# A minibinder against a Staphylococcaceae NIPSNAP domain-containing protein

Target sequence: MRVELTKFRVKPGKSERVDEWFEYMHNHMDDVLLGLEGEKMYVETIFRERFDNREYLYWYSVQDDDNPEAIEDAYIDQKHIDFMNECIDKTFRPDDMEAEVMMMPEKVRDVMK

Starting binder, 66 residues: QEKVSRENQLMALPLIKKLIKRNPRKAKILFEFYQIDVPESDEALEKLFEEGEKFVERVDEEAKNQ

Predicted complex (target, then binder):
């Protein structure tokens, strides 16, 4: 079981466009979930933080260890790339946050297969 | 579509290196987002990651001296 947490910064003035991005995902959730199933991605969650007059997005994921695909075979929805290009500040250094403790009850792990 | 500067591309490479085996979809998204062509050989890919690591090290070292 792998967890990932990546931090991004939103471009100034793009808060409402981020709202539209999240609305797009809510409206296309069946397609989103189908893509996650193919990758054995069990959970993906995007958090938004407002701090010190800027906005940040945190991309959290929980994925199976046993089924990594090659990068050239990975599927990408171009609409999500388009939203990222409009909303995410490329001048902010993106970083992966280290997971220190993953607390997953065995009952939950047993359904993640 | 704005063009991504080489400096911003290099800045992202240490993160992409961490992700390429752990989350290939996220790594591919970031390669496309930062407009970084994915090298076809493992040797070229490793050299690209080394370039990114050296760039970030240089930036961090310069910041300590300010």
């Amino acid at each position: 079981m792998r967890v990932e947490l990546t931090k991004f910064r939103v471009k100034p003035g793009k808060s409402e466009r981020v709202d539209e991005w999240f609305e797009y995902m809510h409206n296309h959730m069946d397609d989103v979930l189908l893509g996650l199933e193919g990758e054995k991605m069990y959970v993906e969650t995007i958090f938004r933080e407002r701090f010190d007059n800027r906005e940040y997005l945190y991309w959290y994921s929980v994925q199976d260890d046993d089924n990594p695909e090659a990068i050239e075979d990975a599927y990408i929805d171009q609409k999500h790339i388009d939203f990222m290009n409009e909303c995410i500040d490329k001048t902010f250094r993106p970083d992966d946050m280290e997971a220190e403790v993953m607390m997953m009850p065995e009952k939950v792990r047993d359904v993640m297969k | 579509q704005e063009k991504v500067s080489r400096e911003n591309q290099l800045m992202a490479l240490p993160l992409i290196k961490k992700l390429i085996k752990r989350n290939p979809r996220k790594a591919k998204i970031l390669f496309e987002f930062y407009q970084i062509d994915v090298p076809e050989s493992d040797e070229a890919l490793e050299k690209l990651f080394e370039e990114g690591e050296k760039f970030v090290e240089r930036v961090d070292e310069e910041a300590k001296n300010q």

The site on this NIPSNAP domain-containing protein combined strands (E4, T6, W59, D95, D96), helical residues (E39, I71, I81, M84, N85) and a loop from I88 to P94. The binder met it mainly with helices 1 and 2. All structures were computed, and every effect on binding was a model's judgment of the interface, not a measurement. Each mutant was built on the running best and compared with it.

## Helix 2 and the neighboring helices

The first mutant combined N8I, R25E and E32R. Binder R25 in helix 2 had formed salt bridges with target E39 and E44, while N8 only grazed target K90 and T91, and E32 grazed target I76, Q78 and I81. This binder was a weaker predicted hit than the running best. I8 rested on target K90 and R32 hydrogen-bonded to target Q78, but E25 placed a negative charge beside both glutamates. That repulsion was the likeliest cause.

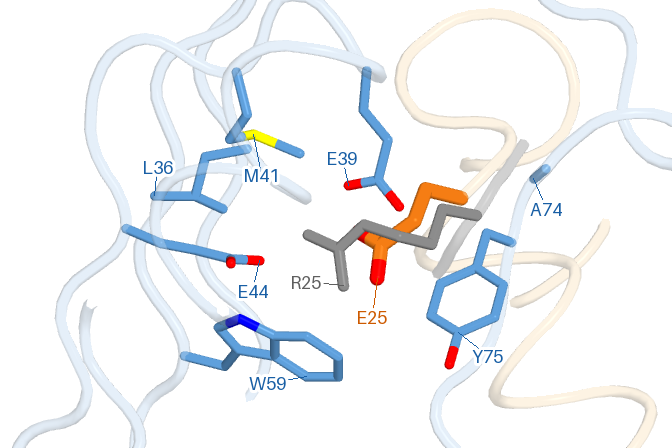
R25E near target E39 and E44, with the old side chain gray, the new one orange and target residues blue. The close-ups each come from a single predicted structure, whose polar contacts are dashed; the text follows the consensus of the predictions, so the two can differ.

R22S, F33Y and Y34F came next. Binder R22 in helix 1 had paired with target E4 and D96. In helix 2, F33 had lain against target M84, N85, I88 and K90, and Y34 against K90 and P94. Following these replacements, the target was predicted to be bound far worse. The model could not place the binder reliably, leaving no contacts to interpret. Losing the arginine's charge was one possible cause among several.

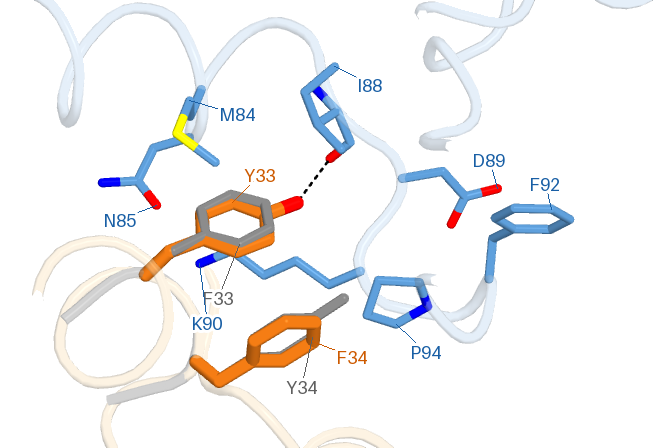
F33Y and Y34F with target M84, N85, I88, K90 and P94.

K21H, I29T and F33L changed a lysine that brushed target R2 and P68, an isoleucine against target W59, I76, I81 and M84, and the phenylalanine beside target I88. In this variant, the modelled association was stronger than in the running best, and all three were carried forward. H21 stayed peripheral, T29 gave up target I76, and L33 kept the phenylalanine's partners. Binder Y34 gained a hydrogen bond to the target F92 backbone. Smaller side chains may have seated helix 2 better, though no replacement was isolated.

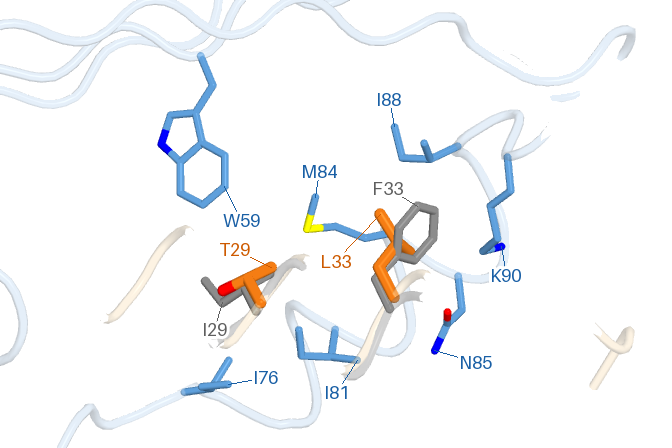
F33L and I29T with target W59, I81, M84 and I88.

R22K, L33F and V56A affected the binder's salt bridge to target E4, its leucine against target M84 and I88, and a helix 3 valine against target R93. The predicted consequence for complex formation was a loss. K22 lacked the salt bridge, A56 hardly reached R93, and F33 found no new partners. Lysine may have lacked arginine's reach, and the restored ring may have fitted less well.

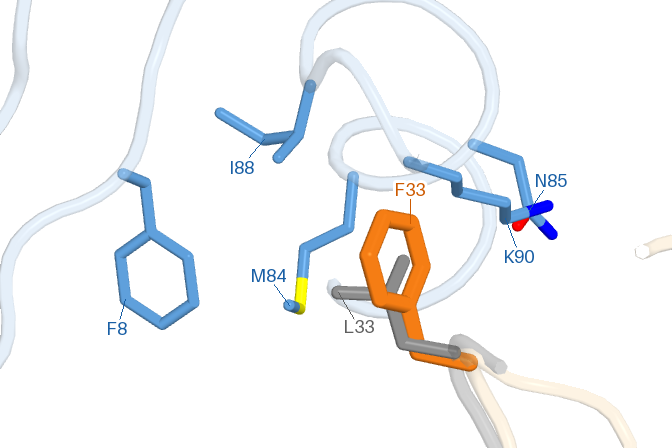
L33F with target F8, M84, N85, I88 and K90.

## The target's strands and adjoining loop

N8Y, M11Q and K26M were tried together. In helix 1, N8 had touched target K90 and T91, and M11 had covered target T91 to R93. K26 in helix 2 had hydrogen-bonded to target T6 and the W59 backbone. Predicted target binding was roughly preserved. Y8 retained T91, Q11 retained R93 and M26 lay against W59. Fresh contacts from binder L15 and L19 to the strands perhaps offset the lost hydrogen bonds.

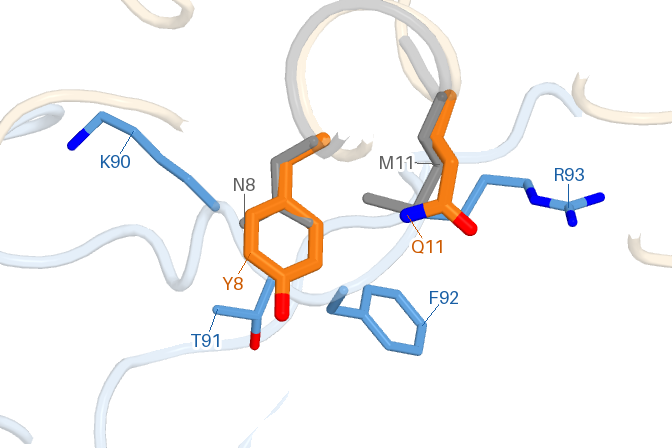
M11Q and N8Y with target K90, T91, F92 and R93.

A12V, K26S and L33H replaced an alanine against target P94, the lysine reaching target T6 and W59, and the leucine on target M84 and I88. Predicted affinity was severely compromised. V12 still met P94 and H33 hydrogen-bonded to target N85, but S26 no longer reached T6 or W59. The shortened side chain, or a polar ring on a largely hydrophobic patch, could have been responsible.

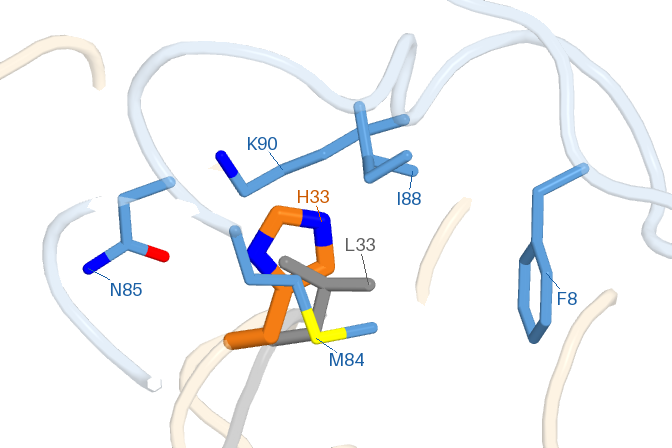
L33H with target F8, M84, N85, I88 and K90.

L15A shortened a helix 1 leucine that had spanned target P94, D95 and D96. This binder was a stronger predicted hit and became the running best. A15 kept P94 and D95, binder K18 and L19 now reached target D96, and binder H21 made a backbone hydrogen bond to target R2. Although binder R22 lost its salt bridge to target E4, removing bulk probably let the helix settle closer to the strand.

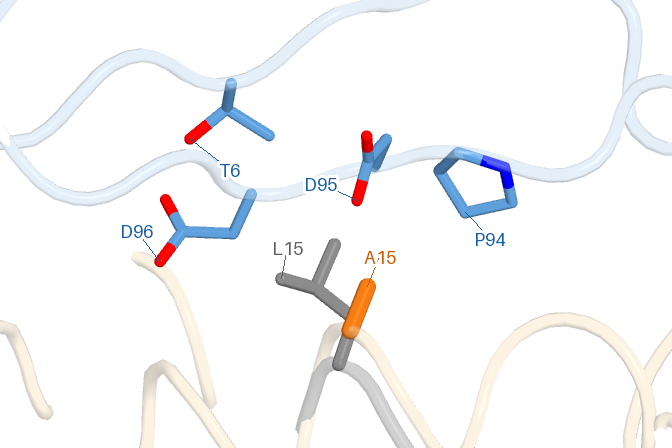
L15A with target T6, P94, D95 and D96.

Next were L19I, H21F and F31L. Binder L19 had touched target E4 and D96, H21 had bonded to target R2, and F31 had leaned on target I71. The target was predicted to be bound about as well as by the running best. I19 kept only D96, F21 had no lasting partner, and L31 just brushed I71. The lost contacts apparently contributed little.

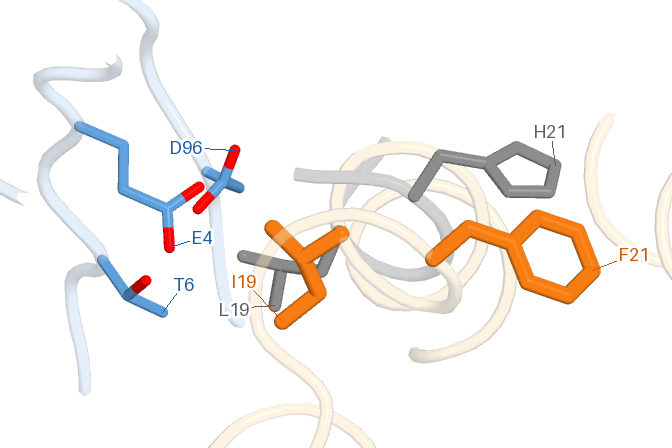
L19I and H21F with target E4, T6 and D96.

## The rim and helix 3

K28E reversed the charge of a helix 2 lysine that had lain along target I71, A74 and I76 and hydrogen-bonded to the A74 backbone. In this variant, the modelled association was about as strong as in the running best. E28 retained only I71, while binder R25 gained a hydrogen bond to the target Y75 backbone. The lysine had no salt bridge to lose, which may explain the tolerance.

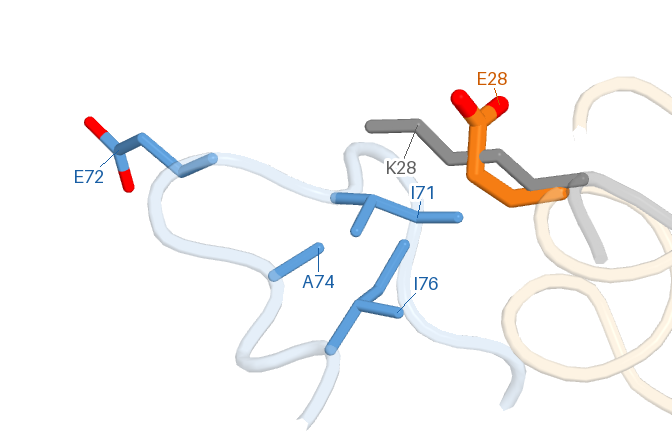
K28E with target I71, E72, A74 and I76.

E53K reversed a charge in helix 3, at a position with no persistent target partner. It made essentially no difference to predicted complex formation. K53 also stayed clear of the target, presumably too distant for its charge to matter.

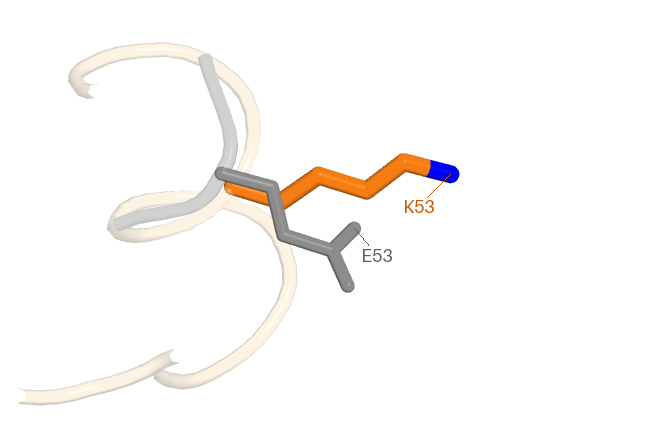
E53K, with no target residue near enough to be drawn.

## Helix 1 and the hydrophobic patch

Q1E, M11Y and A15M changed the free N-terminal residue, the methionine over target T91 to R93, and the alanine against target P94 and D95. Predicted target binding was greatly diminished. E1 remained free and Y11 kept only R93. M15 reached further, to target T6 and D96, but binder A12 left target P94 and binder K18 lost its salt bridge to target D95. Added bulk may have displaced helix 1, consistent with the benefit of L15A.

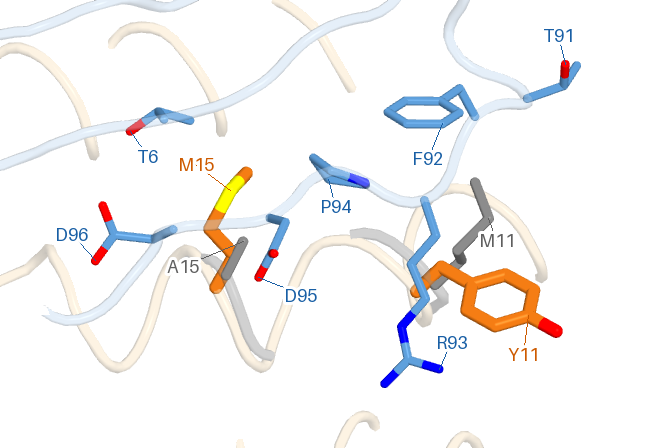
A15M and M11Y with target T6 and T91 through D96.

E2F, R22Y and D60W each replaced a charged residue. Binder E2 had paired with target K11, R22 with target D96 and E98, and D60 with target R93. Predicted affinity was compromised. Neither F2 nor W60 found a stable partner, while Y22 lay against target R2 and made a backbone hydrogen bond to target Q63. These contacts probably could not make up for the missing salt bridges.

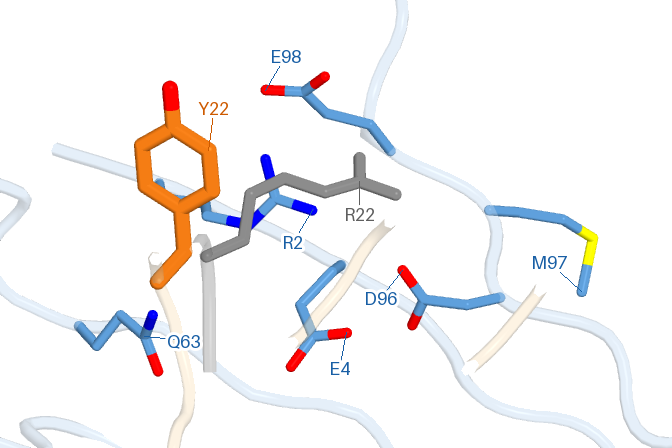
R22Y with target R2, E4, Q63, D96 and E98.

L33M altered only the leucine against target M84, N85, I88 and K90. This binder was a comparable predicted hit to the running best. M33 kept all but N85, and binder Y34 lost its hydrogen bond to the target F92 backbone. The patch seemed to accept either non-aromatic hydrophobic side chain.

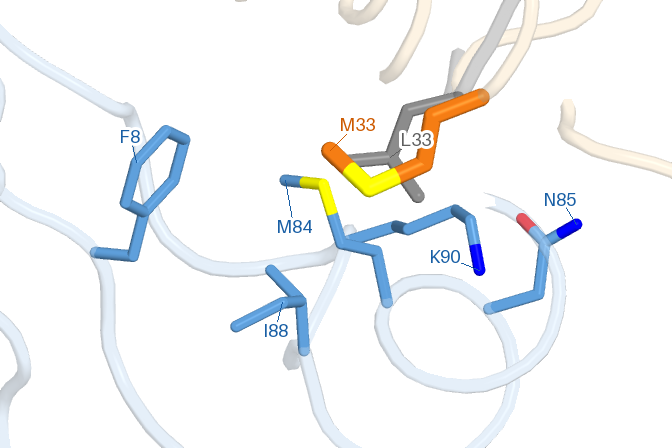
L33M with target F8, M84, N85, I88 and K90.

A15V, L19M and N23D followed. Binder A15 had touched target P94 and D95, L19 had touched target E4 and D96, and N23, in the loop after helix 1, had hydrogen-bonded to E4. The target was predicted to be bound worse than by the running best. V15 kept its partners and M19 kept D96, but D23 set a negative charge beside E4. Repulsion was a plausible cause, perhaps compounded by bulk at position 15.

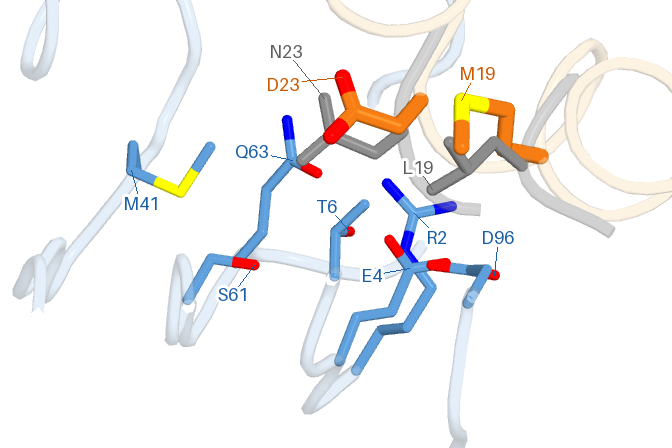
N23D and L19M with target R2, E4, S61 and D96.

M11Q, K17G and F49V replaced the methionine over target T91 to R93 and two residues without regular target contacts, in helices 1 and 3. In this variant, the modelled association was stronger, and all three entered the running best. Q11 hydrogen-bonded to the target T91 backbone and still touched R93, while G17 and V49 stayed off the target. The new bond may have helped, but M11Q had earlier been part of a neutral mutant, and the contacts did not reveal what the other two contributed.

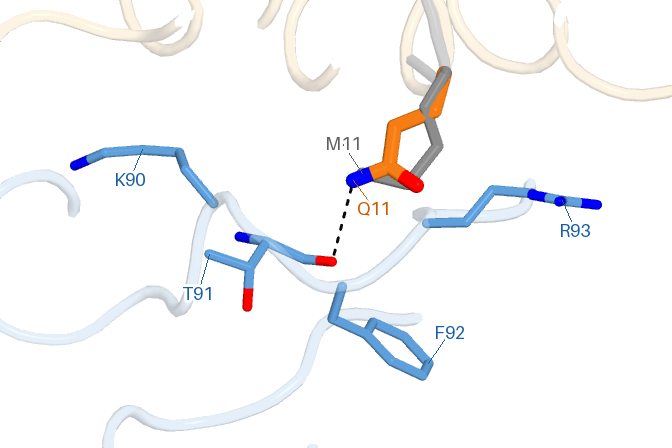
M11Q with target K90, T91, F92 and R93.

## The strand face and binder surface

N8Y, I20V and K26M were then combined. Binder N8 had touched target K90 and T91, and I20 had touched target I71. K26 had by now formed a salt bridge with target E4 and hydrogen bonds to target T6, S61 and the W59 backbone. There was no clear difference in predicted complex formation. Y8 kept T91, V20 scarcely reached I71, and M26 lay against target F8 and W59. Hydrophobic contact may have replaced the polar bonds.

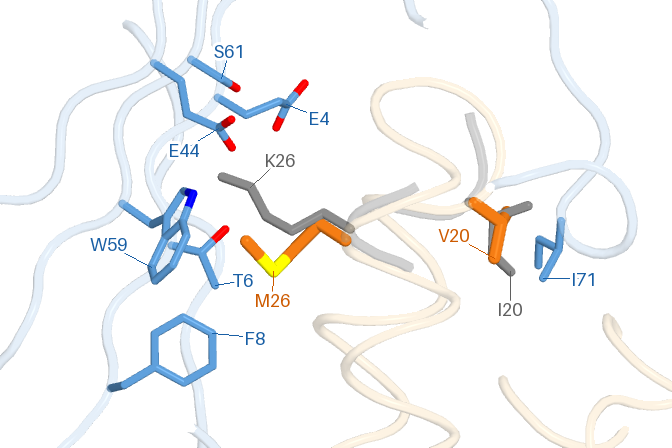
K26M and I20V with target E4, T6, F8, W59, S61 and I71.

K26M alone replaced the same lysine, with its bonds to target E4, T6, W59 and S61. Predicted target binding was about preserved. M26 again met target F8 and W59, and binder R22 formed a salt bridge with target E4 while losing that with D96. Position 26 thus appeared to work through either polar bonds or a long nonpolar chain against aromatic rings.

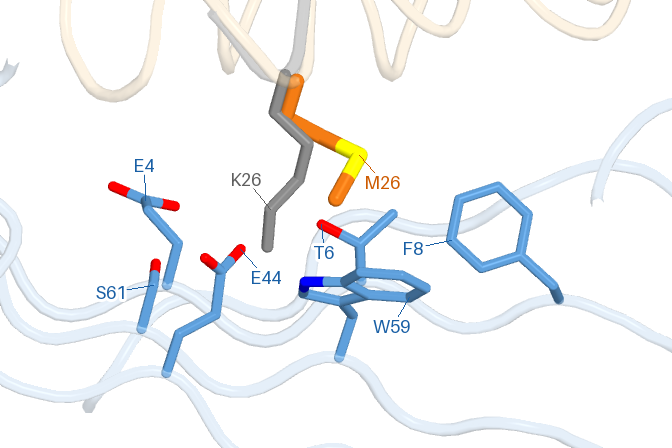
K26M with target E4, T6, F8, W59 and S61.

E7K reversed the charge of a helix 1 residue that had no consistent target contact. Predicted affinity was essentially unaltered. K7 found no partner either, as would be expected away from the interface.

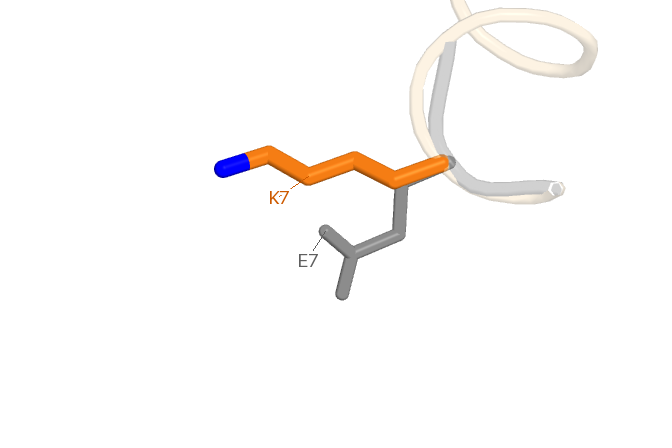
E7K, with no target residue close enough to appear.

## What the target favored

The best design carried M11Q, L15A, K17G, K21H, I29T, F33L and F49V. Its predicted binding was far better than the starting binder's, and its interface was modelled with confidence.

Final sequence: QEKVSRENQLQALPAIGKLIHRNPRKAKTLFELYQIDVPESDEALEKLVEEGEKFVERVDEEAKNQ

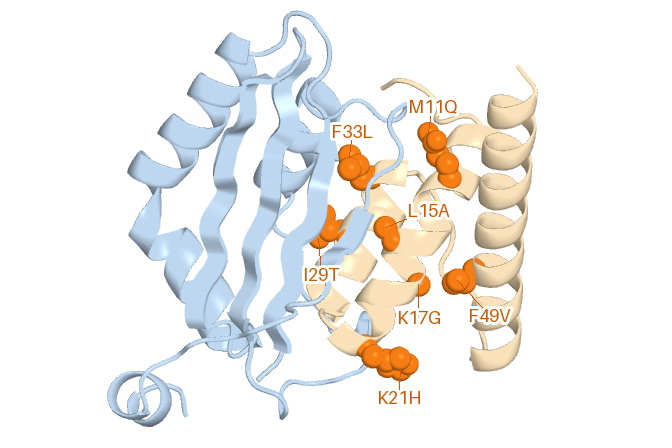
The final complex, with the target pale blue, the binder pale orange and side chains differing from the start as orange spheres.

The predictions favored a small side chain at binder position 15, against target P94 and D95. Alanine was the only replacement to help on its own, and mutants restoring bulk there fared worse. At position 33, leucine or methionine suited the patch around target M84 and I88, whereas mutants introducing a ring all lost ground. Threonine at 29, beside target W59 and I81, and glutamine at 11, beside target T91 and R93, belonged to favorable combinations.

The target's acidic residues appeared to want arginine at binder position 22, near E4, D96 and E98, and at 25, near E39 and E44. Position 26 accepted lysine or methionine against target W59, while serine appeared only in a much poorer mutant. Charge reversals at binder positions 7, 28 and 53 were tolerated. Although the evidence came from combined replacements, the predictions argued against acidic residues at 23 or 25, against replacing R22, and against trading the binder's salt bridges for aromatic side chains.